Sequence variants of an antibody Fv against an Imm70 family immunity protein

The target is an Imm70 family immunity protein from Pseudomonadota.

Target sequence: MSVGVRVGSIVDEVGASSFFNAFFATIWGVLEPNGPGTKYPVISIEFYEGRVRADRVKRALEELKQIRRELENFPPSAVIWDYDDRTKLPPWGKNISPDITSMGNYFVSSTGRDLFDLLIEAFEDALKNKTDVTIEEI

Starting Fv: VH: QVQLVQSGAEVKKPGASVKVSCKASGYDFTFFAMHWVRQAPGQGLEWMGRILPAIGYTKYAPRLQDRVTMTRDTSTSTVYMELSSLRSEDTAVYYCARMAASGGIQPYWGQGTTVTVSS VL: DVVMTQSPLSLPVTLGQPASISCKSSQSLVHSDGTNFLNWFQQRPGQSPRRLIYEASNRDSGVPDRFSGSGSGTDFTLKISRVEAEDVGVYYCMQNFQRPYTFGQGTRLEIK

Modelled complex:
């Protein structure tokens, strides 16, 4: 199943739901040692559930920017594909572009966009327009 | 195709517990919430709560919070709902449903599990 | 808890005629972006519920266009333009604005 991120009438494609799950799993396992949502509750829980409501969008954007800065301090090998089974690797294993230098630029959408750029732009648009951000099937 | 297959009917006495399973297939089990909704005979629908399958986090309806426990097993793509201290008013059909906070994710429902509580 | 009140609770309808079901919530279901967190479900006899409408007016995939939803805030309506035999069942509104999610009492639609 492919998913995207909607703000108003614009939907940006992310990719497979399993790929997007790895984005959340990496945040939970690398940045939230006391449990998922303990540090970044809007991104880790509310967004993961499929919707960030407009009055939470500003907090989500702050969380995303901090998440990106923190993940820049971790090598690509820190990726977590499956939070519940840390022995599982991404389908591509360790075969990644040499341009990927950290967890901060690891995630690339199915359309070739840096995932953090995609998400930050979506949340900035939602904040400006006072709209929700949703995850949707595409 | 997405399927949610629930465990079979149960007959219980008051004071007992019941554990209903819901096995998911045809999608990424660890993505999107699994909800439980029940329906007493001839009555409407009551939301019981939900679990986030990837992390096991739960939210329960306040009326049931002291008696309901939801768990999951990611290795078998199965969610469980356990209701304790059963009463006759817990007699109902229990449904699992995959739903997201976004309406743009199509919901799917299990076939339902009849639980009968009688002395 | 948000209380959802449906009317009528019983709705006998002649085949081919329109049907209209009202749902009122005890508080506004509209969020700041104008989205109404109101859903309509259909439950045919002996079957699991099926979502027809989400966000007050969006029809789910595979739902016939004779079903439409409207309304905002606290007042919502489900309309069936021409009732067919397969439309027999119970219809529920549900809010997902805040937990716990709550359903209306249901409207039993029957063919006269």
């Amino acid at each position: 199943m492919s998913v995207g991120v909607r703000v108003g009438s614009i939907v940006d494609e992310v990719g497979a739901s399993s790929f997007f799950n790895a984005f959340f799993a990496t945040i939970w396992g690398v940045l939230e040692p006391n449990g998922p949502g303990t540090k970044y509750p809007v991104i880790s829980i509310e967004f993961y559930e499929g919707r960030v409501r407009a009055d939470r969008v500003k907090r989500a954007l702050e969380e995303l920017k901090q998440i990106r800065r923190e993940l820049e301090n971790f090598p690509p090998s820190a990726v977590i594909w499956d939070y519940d089974d840390r022995t599982k690797l991404p389908p591509w294993g360790k075969n990644i572009s040499p341009d990927i230098t950290s967890m901060g630029n690891y995630f690339v959408s199915s359309t070739g966009r840096d995932l953090f750029d995609l998400l930050i732009e979506a949340f900035e648009d939602a904040l400006k327009n006072k709209t929700d951000v949703t995850i949707e099937e595409i | 195709q997405v399927q949610l297959v629930q465990s079979g009917a149960e007959v219980k006495k008051p004071g007992a517990s019941v554990k209903v399973s819901c096995k998911a297939s045809g999608y990424d089990f660890t993505f999107f919430a699994m909800h439980w909704v029940r329906q007493a005979p001839g009555q409407g629908l009551e939301w019981m709560g939900r679990i986030l399958p990837a992390i096991g986090y739960t939210k329960y309806a306040p009326r049931l919070q002291d008696r309901v426990t939801m768990t999951r097993d990611t290795s078998t793509s199965t969610v469980y709902m356990e209701l304790s201290s059963l009463r006759s008013e817990d007699t109902a059909v229990y449904y699992c449903a995959r739903m997201a906070a976004s309406g743009g994710i199509q919901p799917y429902w299990g076939q339902g599990t009849t639980v009968t509580v009688s002395s | 808890d948000v209380v959802m009140t449906q009317s009528p609770l019983s709705l006998p309808v002649t085949l081919g005629q329109p049907a209209s079901i009202s749902c009122k919530s005890s508080q506004s279901l509209v969020h700041s972006d104008g989205t109404n967190f109101l859903n309509w479900f259909q439950q045919r006899p002996g079957q699991s519920p099926r979502r027809l409408i989400y966000e007050a007016s969006n029809r789910d995939s595979g739902v016939p266009d004779r079903f439409s939803g409207s309304g905002s805030g606290t007042d919502f309506t489900l309309k069936i333009s021409r009732v067919e035999a397969e439309d027999v069942g119970v219809y529920y509104c549900m809010q997902n604005f805040q937990r716990p999610y709550t359903f209306g009492q249901g409207t039993r639609l029957e063919i006269k």

All structures and binding outcomes here are computed predictions, not measurements.

The first mutant is H:L52H, which on this prediction would make binding much weaker. (H: and L: mark the binder's heavy and light chains, target residues have no prefix, and each chain is numbered sequentially.) The CDR-H2 leucine rests against Y48 and E49. Histidine keeps those contacts and adds a hydrogen bond to E49, but H:F31 leaves Y48 and H:A101 loses its backbone bond to E49. The ring may unsettle its surroundings.

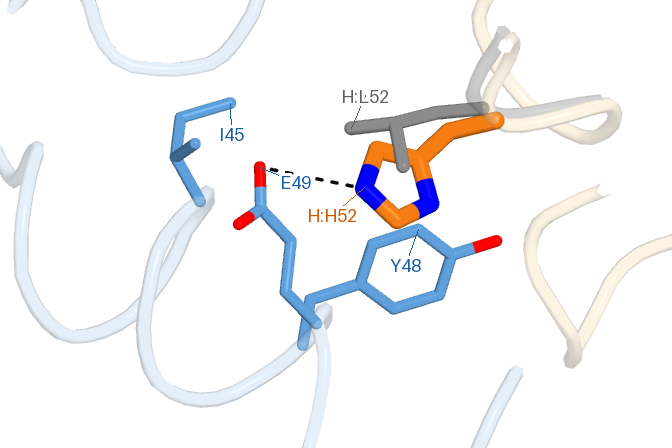
H:L52H beside I45, Y48 and E49, with the old side chain gray, the new one orange and target residues blue. Here and below, any dashes link polar atoms that lie close in one sampled model; only those that persist from model to model count as bonds in the text.

H:S102N, compared with the parent sequence, is predicted to reduce affinity sharply. In CDR-H3, serine and asparagine both touch T134 and hydrogen-bond to the I135 backbone. Elsewhere, H:F31 trades F24 and Y48 for V3, and the backbone bond between H:A101 and E49 disappears, suggesting that the larger residue fits only if the interface shifts.

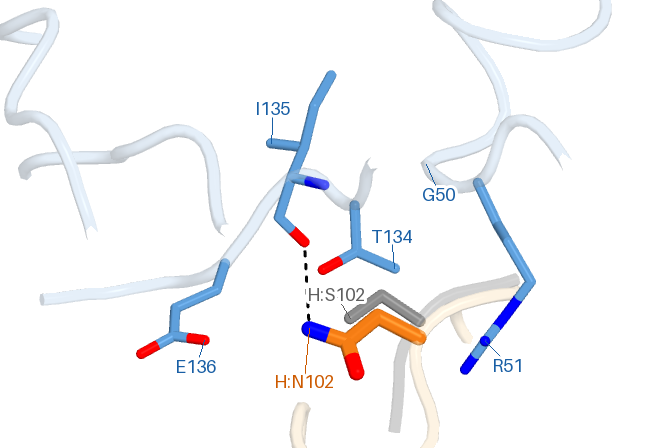
H:S102N with T134, I135 and E136.

With H:L52V, the modelled binder falls far short of the parent sequence. Valine still reaches Y48 and E49, yet H:A101 loses its backbone bond to E49 and H:I105 comes away from E136 and E137. A shorter, beta-branched side chain may seat the heavy chain differently, so hydrophobicity alone seems insufficient.

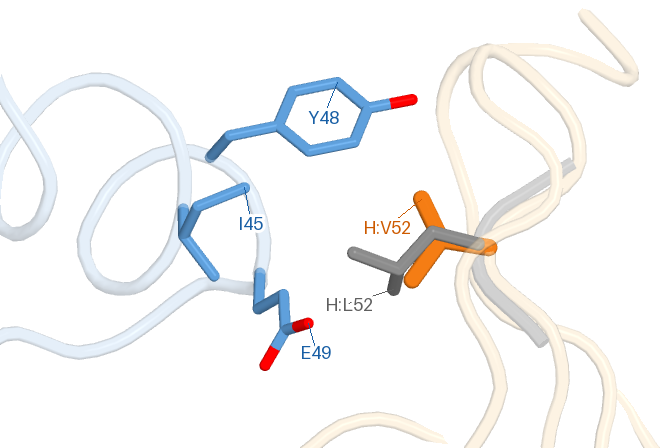
H:L52V with I45, Y48 and E49.

Introduced into this binder, H:S102L is a large predicted setback. Leucine cannot replace serine's hydrogen bond to I135 and, like asparagine, needs more room. Crowding is only a guess, however, because the mutant complex is too uncertain to read contacts from.

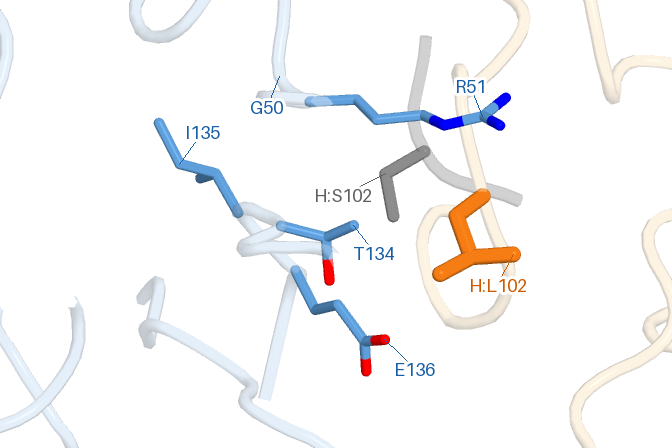
The site of H:S102L, with T134, I135 and E136.

On this prediction, H:Q106K would make binding stronger, and it is carried into the parent sequence. This CDR-H3 position bonds to E137 through its backbone both before and after, so the contacts do not explain the gain. A positive charge near the target's acidic C-terminus may help, although the lysine shows no salt bridge.

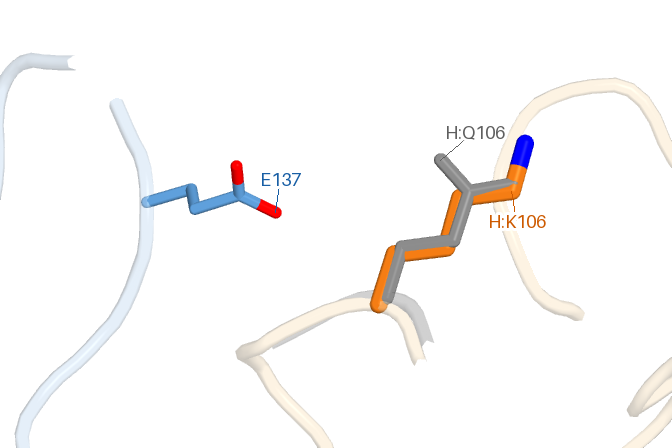
H:Q106K with E137.

H:A101D is predicted to enhance affinity over that parent sequence and is also kept. Like alanine, aspartate at this CDR-H3 position uses its backbone to bond with E49 and R51. It gives up contact with G50 and puts a negative charge near E49, normally a liability. However, L:R99 gains a salt bridge to E49 and L:D33 settles against D132, which may outweigh the repulsion.

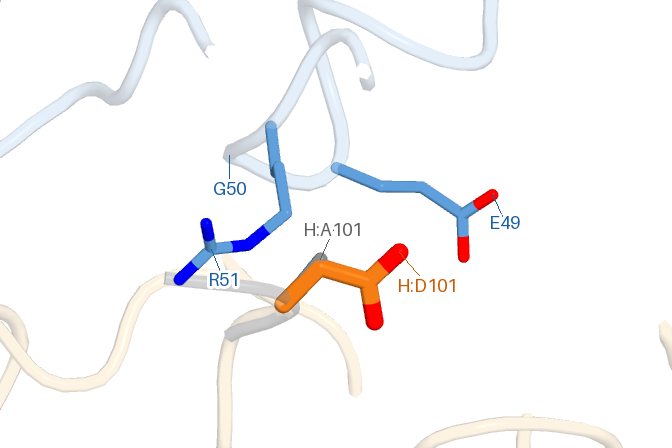
H:A101D with E49, G50 and R51.

The H:L52K mutant is computed to underperform the parent sequence by a wide margin. Lysine retains leucine's contacts and adds both a salt bridge to E49 and a hydrogen bond to the I45 backbone. Meanwhile, H:F31 loses Y48 and L:D33 loosens against D132. The cost of partly burying a charge could exceed what the new bonds return.

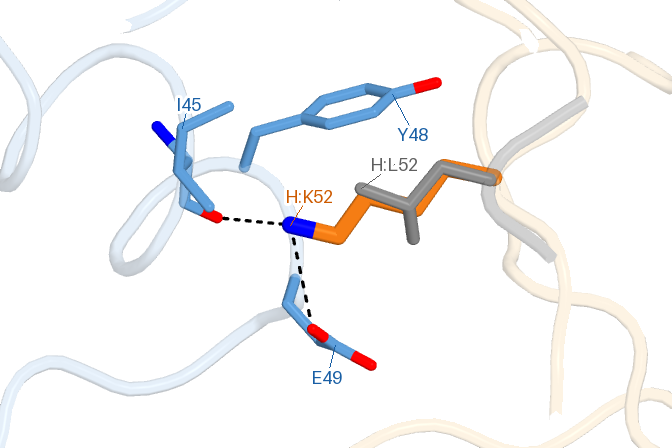
H:L52K with I45, Y48 and E49.

H:A100N is a roughly neutral replacement for predicted binding and is not kept. The CDR-H3 alanine only grazes E49, whereas asparagine hydrogen-bonds to its backbone. H:F31 also leaves Y48. The new bond may just offset the cost of accommodating the amide.

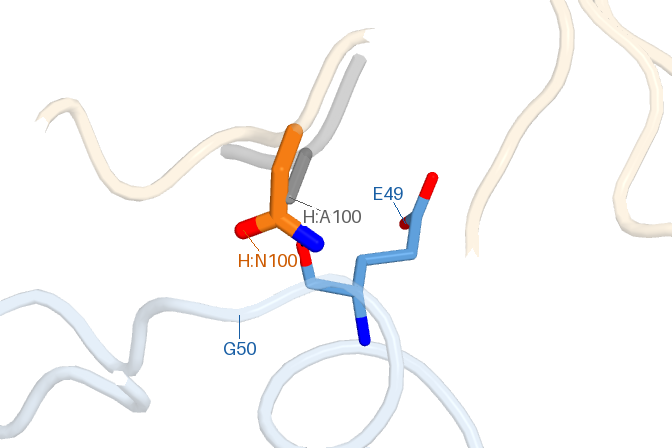
H:A100N with E49 and G50.

As modelled, H:I55Y would make binding much weaker. Both side chains extend from CDR-H2 onto W28, P36 and Y83, and H:F32 even gains contact with S17, so the contacts offer no clear reason. Perhaps this nonpolar patch suits a compact aliphatic group better than a long, rigid phenol.

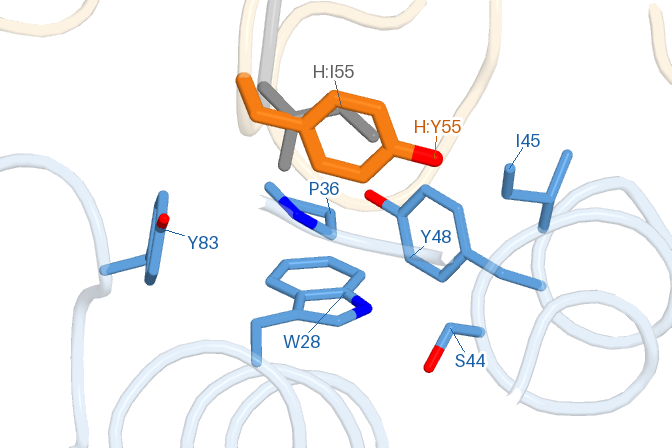
H:I55Y with W28, P36 and Y83.

Relative to the parent sequence, H:F31R is predicted to reduce affinity. The CDR-H1 phenylalanine nestles among S17, F20, N21, F24, Y48 and I135. Arginine keeps only N21 and Y48, adding a hydrogen bond to the Y48 backbone. That is probably poor compensation for leaving the hydrophobic F20, F24 and I135.

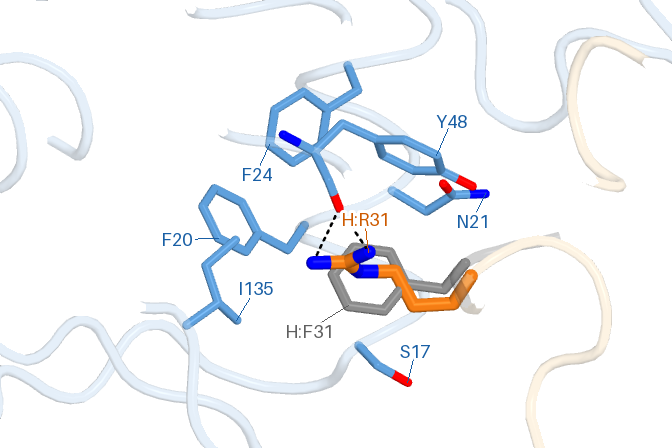
H:F31R with F20, N21, F24, Y48 and I135.

With H:A100S, the binder is predicted to outperform the parent sequence, and the replacement is carried forward. Serine turns alanine's marginal contact into a hydrogen bond to the E49 backbone. H:F31 exchanges Y48 for V3, and H:S102 leaves T134. Asparagine also bonds to that backbone without benefit, so serine's advantage plausibly lies in doing so with less bulk. Losing the contact between H:F31 and Y48 is evidently tolerable.

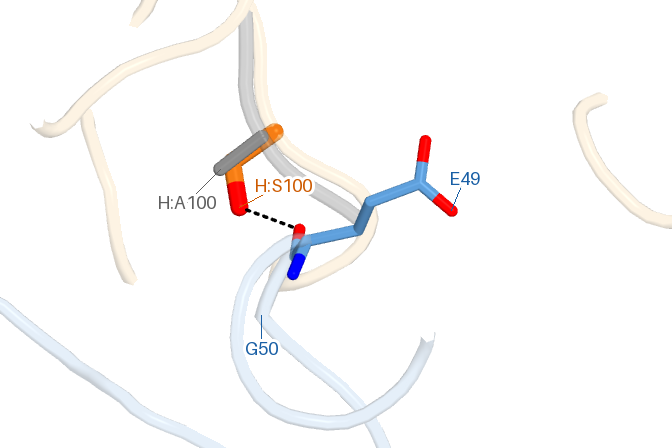
H:A100S with E49 and G50.

In this background, H:A54V is a major setback for computed binding. The CDR-H2 alanine lies against W28, and valine reaches Y83 as well. In CDR-H1, H:D28 loses packing against S17 and H:F31 moves from V3 back to Y48. The extra bulk may nudge the neighboring loop out of place.

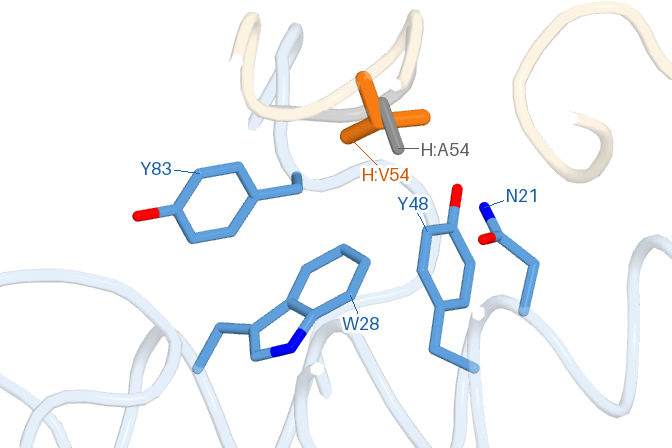
H:A54V with W28, Y48 and Y83.

On this prediction, H:R50H would leave binding about the same, and the parent sequence stands. At the start of CDR-H2, a salt bridge to E49 becomes a hydrogen bond. H:Y57 loses its hold on P36, while H:F31 regains Y48 and H:S102 regains T134. These shifts may roughly cancel.

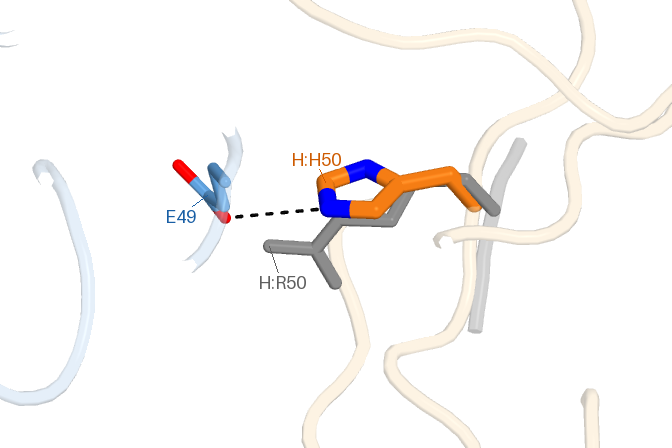
H:R50H with E49.

H:L52N, compared with the parent sequence, is expected to lower affinity. Asparagine touches and hydrogen-bonds to Y48 but lacks leucine's contact with E49, and H:D101 loses both its packing and its backbone bond there. Taken with histidine, valine and lysine, this suggests that leucine's shape and nonpolar surface both matter.

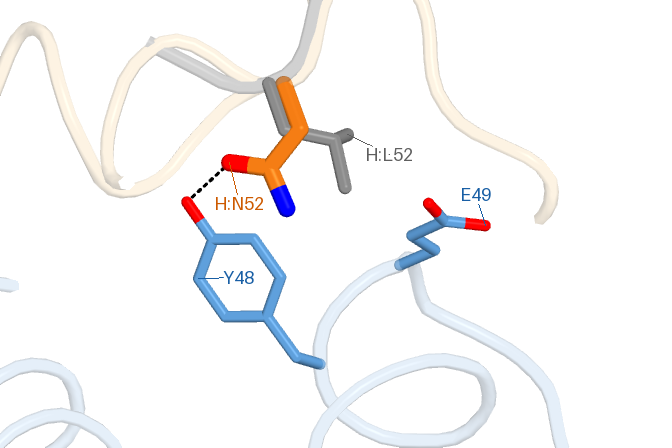
H:L52N with Y48 and E49.

With L:E55H, the modelled binder performs far below the parent sequence. The CDR-L2 glutamate forms a salt bridge with R51, whereas histidine merely brushes R6 and E136. The bonds from H:S100 and H:D101 to the E49 backbone also go, as does the salt bridge between H:R98 and E137. Despite new CDR-L1 contacts with K130 and D132, the loss is large, so the original charge pair may help position CDR-H3.

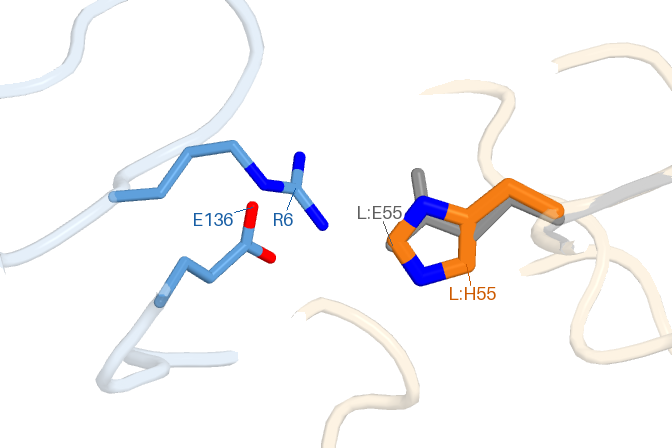
L:E55H with R6 and E136, the old binder superimposed on the new pose.

The best design overall is H:A100S/H:A101D/H:Q106K, which has a confidently modelled interface and is predicted to bind far better than the starting Fv.

Final Fv: VH: QVQLVQSGAEVKKPGASVKVSCKASGYDFTFFAMHWVRQAPGQGLEWMGRILPAIGYTKYAPRLQDRVTMTRDTSTSTVYMELSSLRSEDTAVYYCARMSDSGGIKPYWGQGTTVTVSS VL: DVVMTQSPLSLPVTLGQPASISCKSSQSLVHSDGTNFLNWFQQRPGQSPRRLIYEASNRDSGVPDRFSGSGSGTDFTLKISRVEAEDVGVYYCMQNFQRPYTFGQGTRLEIK

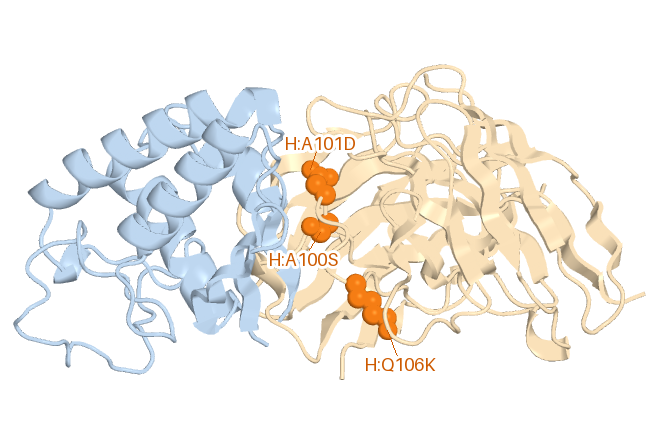
The whole final complex, with the target pale blue, the binder pale orange and the side chains of H:A100S/H:A101D/H:Q106K as orange spheres.

Against this target, the predictions favor closely fitted nonpolar side chains in CDR-H1 and CDR-H2: phenylalanine at H:31 against F20, F24 and I135, leucine at H:52 against Y48 and E49, a small alanine at H:54 on W28, and isoleucine at H:55 against W28, P36 and Y83. In CDR-H3, they favor serines at H:100 and H:102 that bond to the target's backbone, along with aspartate at H:101 and lysine at H:106, whose benefits appear indirect. They also favor glutamate at L:55 opposite R51, while H:50 accepts either arginine or histidine as a partner for E49.

The predictions argue against adding bulk at H:54, H:55 or H:102, putting polar or charged residues at H:31 or H:52, shortening H:L52, and breaking the salt bridge to R51. An extra hydrogen bond or salt bridge is no guarantee of better predicted binding, especially when it displaces a nonpolar side chain that already fits.